User: A phenylalanine lies among the strands of this site on a Eubacteriales transglycosylase, facing a 94-residue minibinder.

Target: MEKKFNEEVYRNGSEVVCDACGSVIKHINVKARIIARQAEGFNVTEQYFACQECGKKYTVMIVDHEMQFLIQKRQQVERQIKLHRQIRSRAQTIQRLVTKIEKIKKQQEERMIMLKEQYKEEIES

Starting binder: KKKITIILEDEDEDGIRESAEKALKALKKSDDDDELEFEFIIRIPGKKGTTIRLSEFKRLLQKWMLYINLNDPDDVLTVVKEFYKEFKEFAESQ

The two are predicted to dock like this:
């Protein structure tokens, strides 16, 4: 730990606690594992962490091939917005791209809900 | 087995910047490696006795991970700052 690390122990501000056992959590390790394979060898991965005291698991994200495509598509639009801002394109042009990003983000959120239901048994094992 | 450590703390802009810079350095090493691990160290000042459930931390983290652009270093820094700000605001509203 660096000397600048603020222990703040005497303040004991907000605490993060496990929903199941109530233990105070100060370190969270997010891990990834393959939970299924799709056509042509594409993997479905789960990102998750677990309470170190009681083992309660928290699924953060599931990524399949379509989710990866949505992420890449969003990132391509974000690069376009960055370029248009650098060359000072019209606000309407930038706004259309911002709207496109919002649509893709909604698609990602909807896909996440579907993936959590589809792989419900895999993520619970 | 690449690990990105993010320290969630208030009062230390250098600490926030340092955490973001470490995350950016680790991310430059791979763009297709699903063995990437994240460690969050939670050091949130606030009112004594305020608690946040781990499920709420997870919900905010999911939002961050869905929207981060790992190929844009400026985006990673911005997203980490926004995640911390949202998490702090949620904690203070409890």
């Amino acid at each position: 730990m660096e000397k600048k690390f603020n222990e703040e122990v005497y303040r004991n501000g907000s605490e993060v606690v496990c929903d199941a056992c109530g233990s105070v959590i100060k370190h969270i390790n997010v891990k990834a594992r393959i939970i299924a394979r799709q056509a042509e060898g594409f993997n479905v991965t789960e990102q998750y962490f677990a309470c170190q005291e009681c083992g309660k698991k928290y699924t953060v994200m599931i990524v399949d091939h379509e989710m990866q495509f949505l992420i890449q598509k969003r990132q391509q639009v974000e690069r376009q917005i960055k370029l248009h801002r650098q060359i000072r394109s019209r606000a309407q042009t930038i706004q259309r791209l911002v709207t496109k990003i919002e649509k893709i983000k909604k698609q990602q959120e909807e896909r996440m809900i579907m993936l959590k239901e589809q792989y419900k048994e895999e993520i619970e094992s | 087995k690449k690990k990105i450590t993010i320290i969630l703390e208030d009062e230390d802009e250098d600490g926030i910047r340092e955490s973001a810079e470490k995350a950016l350095k680790a991310l430059k090493k791979s763009d297709d490696d699903d063995e990437l691990e994240f460690e969050f160290i939670i050091r949130i000042p606030g009112k004594k006795g305020t608690t946040i459930r781990l499920s709420e931390f997870k919900r905010l983290l999911q939002k961050w991970m869905l929207y981060i652009n790992l190929n844009d270093p400026d985006d990673v820094l911005t997203v980490v700052k926004e995640f911390y700000k949202e998490f702090k605001e949620f904690a203070e509203s409890q």

Advisor: That is target F49, which meets the binder's second helix, while the binder's second and third strands pair with target strands. All structures and binding outcomes here are computed predictions, not measurements.

User: In what direction, if any, would the binder substitutions I42L/I44L/G46P move binding?

Advisor: Predicted binding stays about level, so the start remains the parent, the design each round builds on. In this loop, L42 keeps target V16 but loses I28, L44 still meets target S14, and P46 reaches target V9.

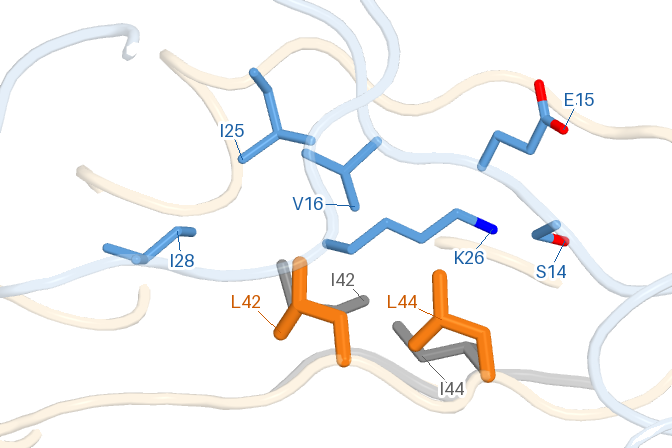
I42L/I44L, old side chains gray and new orange, with target S14, V16 and I28 in blue. Here and below, any dashes link polar atoms that lie close in one sampled model; the text counts only contacts that most of the models share.

User: E35L/K58Q/L70V: keep or toss?

Advisor: Keep; predicted binding improves, making this the parent. Strand residue L35 gains target A32 and R33. Helix residue Q58 hydrogen-bonds to target T59's backbone and removes a positive charge near target K116, possibly easing repulsion. Loop residue V70 makes no lasting contact.

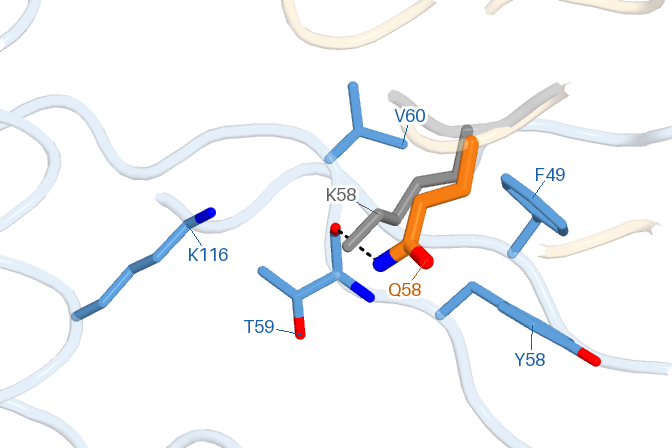
K58Q with target F49, T59 and K116.

User: Is binding impaired by E39N/I42L/Q62R?

Advisor: No, it's predicted to be enhanced, and this becomes the parent. Helix residue R62 trades a hydrogen bond with target K116 for bonds to the backbone of target T59 and V60, perhaps outweighing K116's like charge. Strand residue N39 loses its bond to target H27, and L42 loses target I28. No substitution earns sole credit.

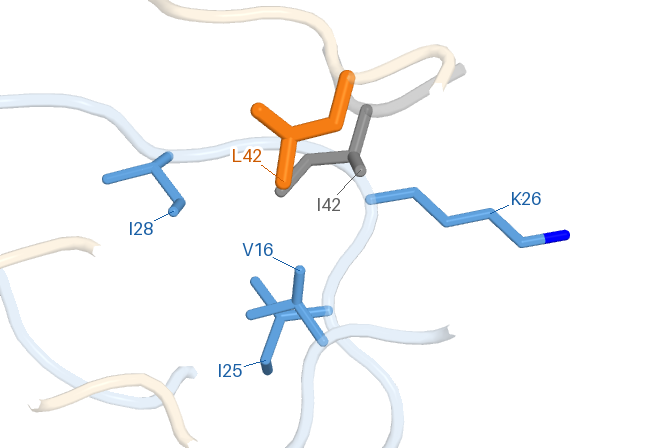
I42L with target V16, K26 and I28.

User: Which way would L36F/F40I/M65R move binding?

Advisor: Sharply downward, in the prediction. On the second strand, F36 loses a hydrogen bond to target Q47, and I40 loses target V30. Helix residue R65 also leaves V30 and brings positive charge near target R74.

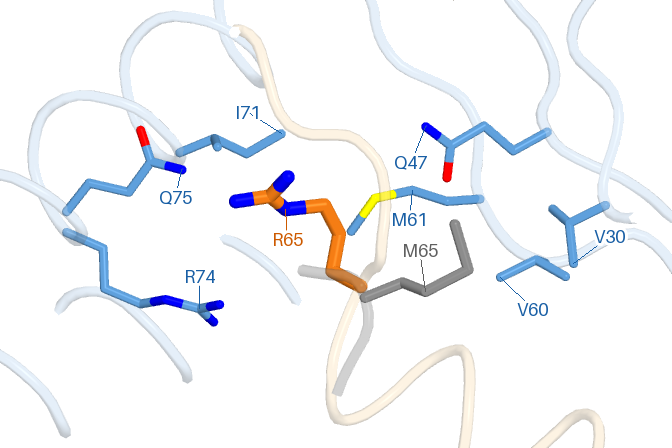
M65R with target V30, M61 and R74.

User: Keep or toss N39Q/L61M/Y67W?

Advisor: Toss; modelled binding worsens. Q39 gains a hydrogen bond to target N29, helix residue M61 adds target V30, and W67 retains target R74 and K105. These contacts don't explain the decline.

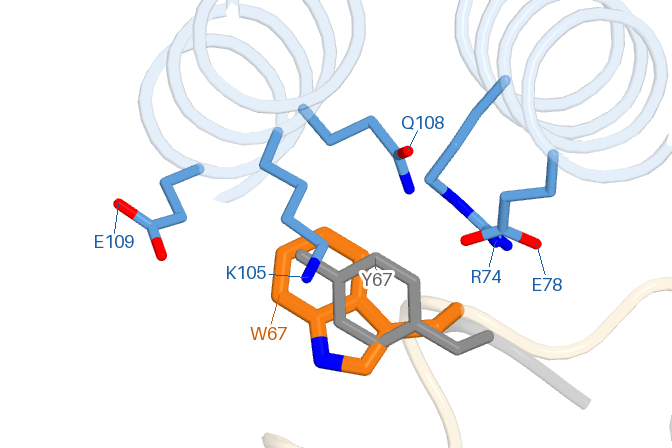
Y67W with target R74 and K105.

User: Does D33T/L35I/L54Q impair binding?

Advisor: Yes, severely, by prediction. Loop residue T33 loses the salt bridge to target R37, and I35 loses target I34. At the second helix's start, Q54 gives up target V16 and I28; a polar amide probably suits that hydrophobic pocket poorly.

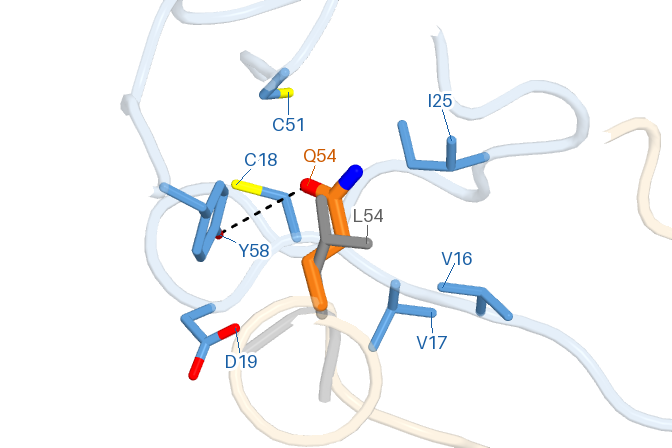
L54Q with target V16, C18 and Y58.

User: Where would F38W/Q58K/R62L take binding?

Advisor: Downward, as modelled. Strand residue W38 adds side-chain contact with target V30, and L62 reaches target M61 and M112. However, K58 and L62 forfeit their hydrogen bonds to the target backbone, and K58 puts its charge near target K116.

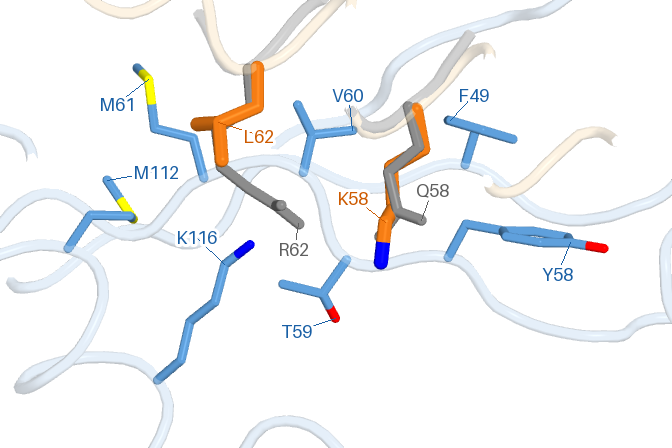
Q58K/R62L with target T59, V60 and K116.

User: Is P45R/Y67L/D75N one to keep?

Advisor: No; predicted binding weakens. L67 keeps its backbone bond to target R74 but no longer rests against it, which may matter. Loop residue R45 only grazes the target, and third-helix N75 removes a like charge near target E78 without rescuing the round.

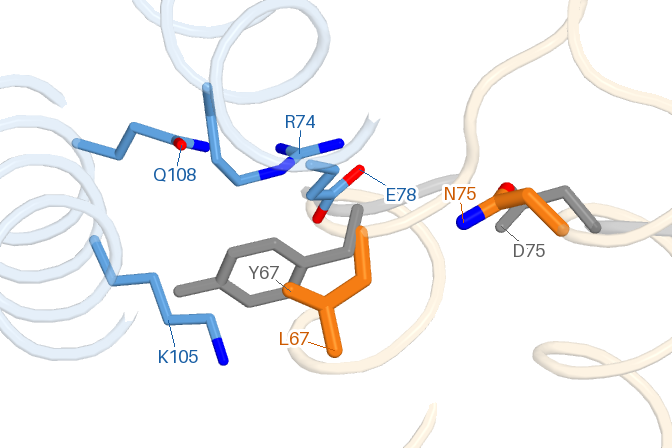
Y67L/D75N with target R74, E78 and K105.

User: Is binding harmed by E37L/F40E/L61F?

Advisor: Yes, greatly, in the prediction. The binder shifts: strand residues L37 and E40 lose their hold on target K31, A32, I28 and V30, although F61 gains V30. A charge replacing the hydrophobic ring plausibly disrupts the strand pairing.

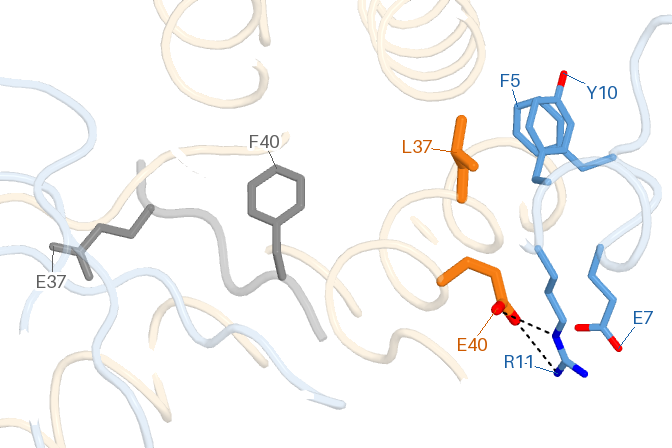
F40E/E37L, the old binder overlaid on the new pose, with target F5, Y10 and R11.

User: In what direction would I52E/Q58K/L66F push binding?

Advisor: Far downward, by prediction. In the parent, third-strand I52 lies against target V16, Q58 bonds to target T59, and helix residue L66 meets target M61 and M67. The variant cannot be placed reliably, so its contacts are unknown.

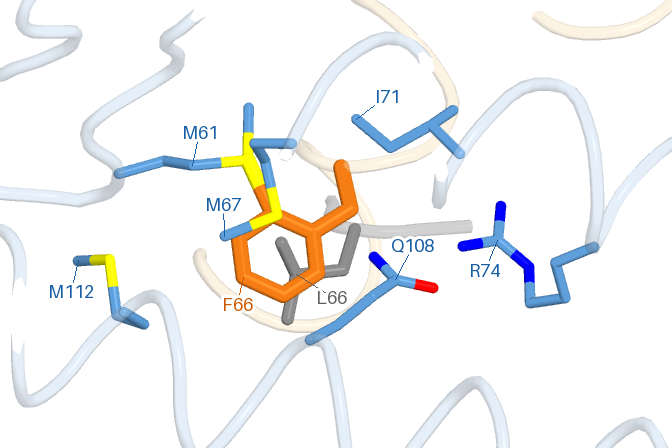
L66F with target M61, M67 and Q108.

User: L54Q/R62W/M65S: keep or toss?

Advisor: Toss; computed binding is far weaker. Q54 again loses target V16 and I28. W62 spreads across target M61 and M112 but sacrifices arginine's hydrogen bonds, while the small S65 loses target V30 and only brushes M61.

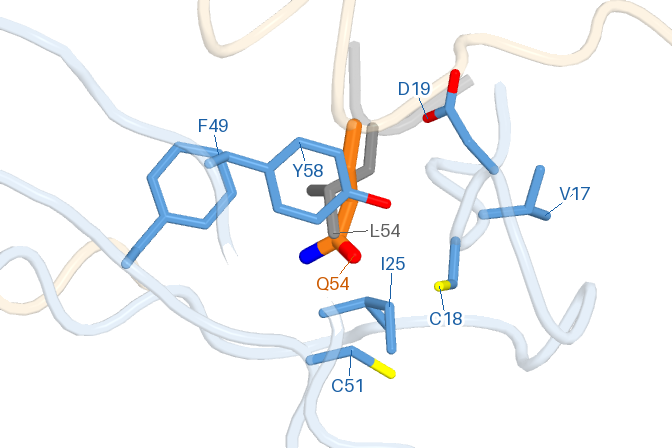
L54Q with target C18, F49 and Y58.

User: Does binding suffer with N39V/R62M/N69Q?

Advisor: Yes, it's predicted to. M62 still touches target V60, but its side chain cannot donate hydrogen bonds to the backbone there, a plausible cost. V39 stays marginal, and loop residue Q69 keeps target Q75.

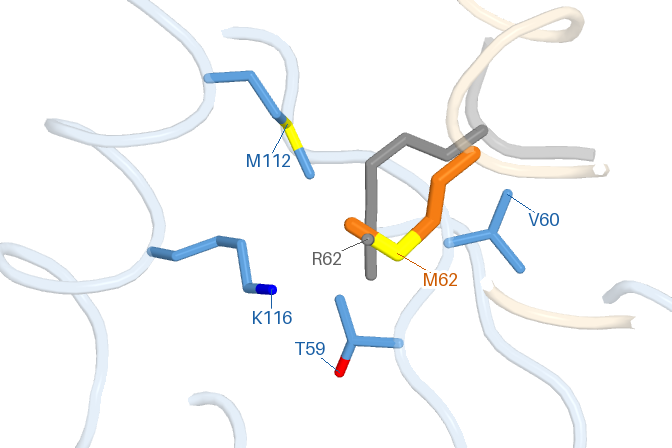
R62M with target T59 and V60.

User: How would N39Q/G46A/R53L move binding?

Advisor: Downward, as computed. Q39 bonds to target N29, A46 remains peripheral, and third-strand L53 keeps target D19. These explain little, though elsewhere binder M65 loses target M61 and binder L66 loses target Q108.

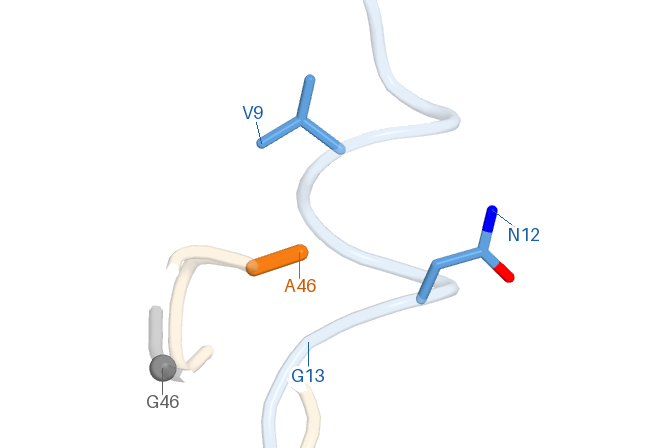
G46A, the old binder overlaid on the new pose, with target N12 and G13.

User: Keep or discard F38M/N39M/Q58F?

Advisor: Discard; predicted binding falls steeply. M38 preserves strand pairing and M39 meets target N29. F58 gains target I28 and V60 but loses the T59 bond. Its ring may crowd binder L54, F57 and L61, which all shed contacts.

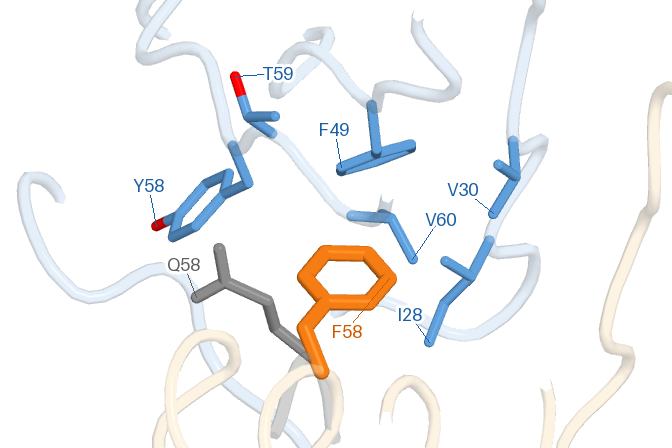
Q58F with target I28, F49 and V60.

User: Is binding impaired by F40R/I41E/K47N?

Advisor: Yes, heavily, as modelled. R40 loses backbone pairing with target I28 and contact with V30, while E41 slips from target H27. Loop residue N47 gains a bond to target S14, but charges seem ill suited to this stretch of strand.

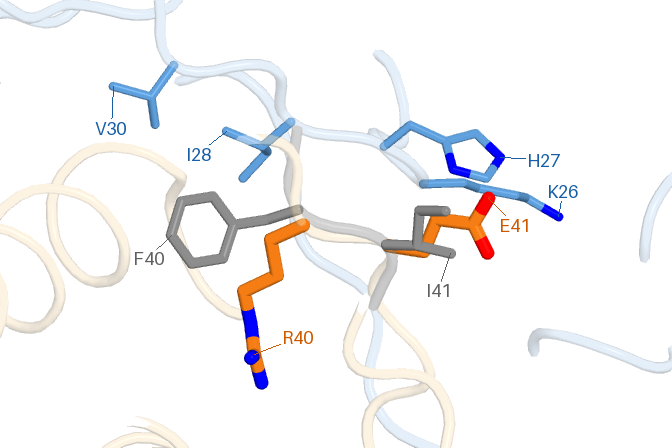
F40R/I41E with target H27, I28 and V30.

User: Which way does binding go with F38W/G46L/N69D?

Advisor: Down, by prediction. W38 adds packing against target V30, L46 settles against target S14, and D69 gains a salt bridge to target R79. Losses elsewhere, including binder F57 against target F49, may outweigh these gains.

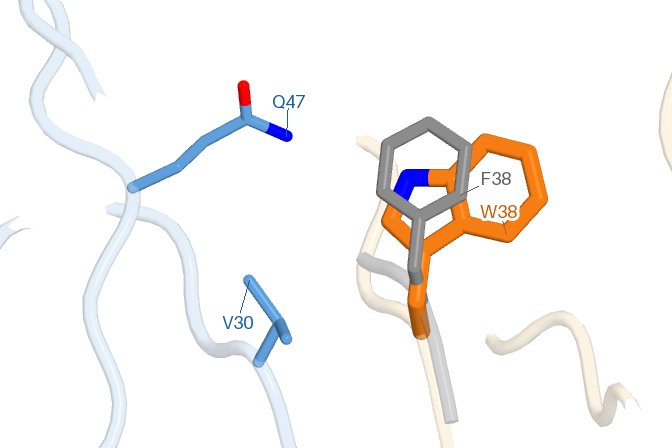
F38W with target V30 and Q47.

User: D33G/I68N/N69D: keep or toss?

Advisor: Toss; expected binding is much worse. G33 has no side chain to engage target R37 and N43 as aspartate does, a likely cost. Loop residues N68 and D69 contact the target much as before.

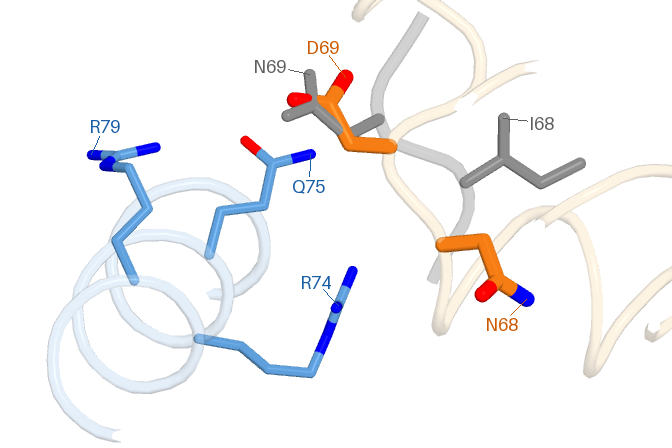
I68N/N69D with target R74, Q75 and R79.

User: Does L42D/I52V/N69W impair binding?

Advisor: Yes, the predicted loss is large. D42 swaps its backbone bond with target K26 for a salt bridge, and both D42 and V52 lose target V16. The binder repositions, its strand pairing slips, and W69 moves from target Q75 to Q47 and I71.

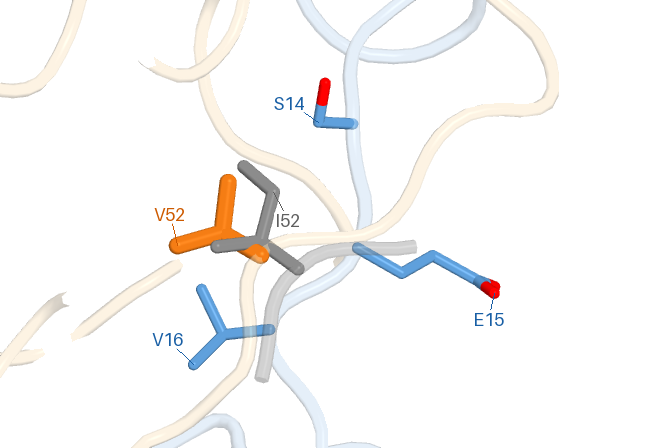
I52V with target S14, E15 and V16.

User: Which design comes out best, and what does this target want?

Advisor: The best predicted binder combines E35L/K58Q/L70V with E39N/I42L/Q62R.

Its sequence: KKKITIILEDEDEDGIRESAEKALKALKKSDDDDLLEFNFILRIPGKKGTTIRLSEFQRLLRKWMLYINVNDPDDVLTVVKEFYKEFKEFAESQ

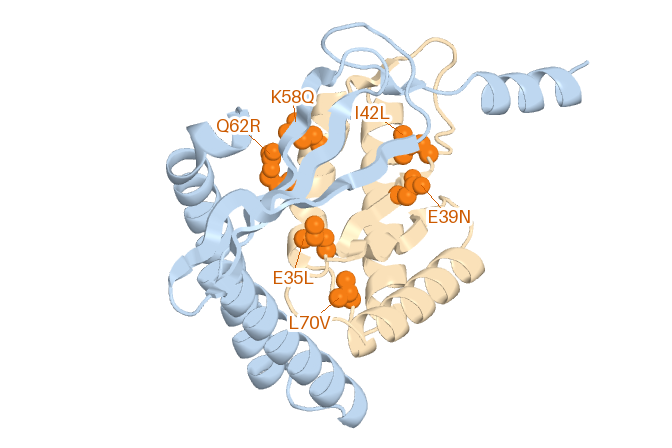
The final complex, target pale blue and binder pale orange, with side chains changed from the start as orange spheres.

Because substitutions come in groups, individual preferences are inferences. The predictions favor strand pairing backed by hydrophobic side chains: binder F40 against target V30, binder L42 and I52 against target V16, and binder L54 in the pocket around target F49. Along the helix, they favor nonpolar M65 and L66 against target M61, and Y67 beside target R74.

They also favor polar side chains with specific partners: binder D33 with target R37, and binder Q58 and R62 with the backbone around target T59. They disfavor charges at binder positions 40, 42 and 52, polar residues at 54 and 65, and trading the hydrogen bonds at 58 or 62 for hydrophobic bulk.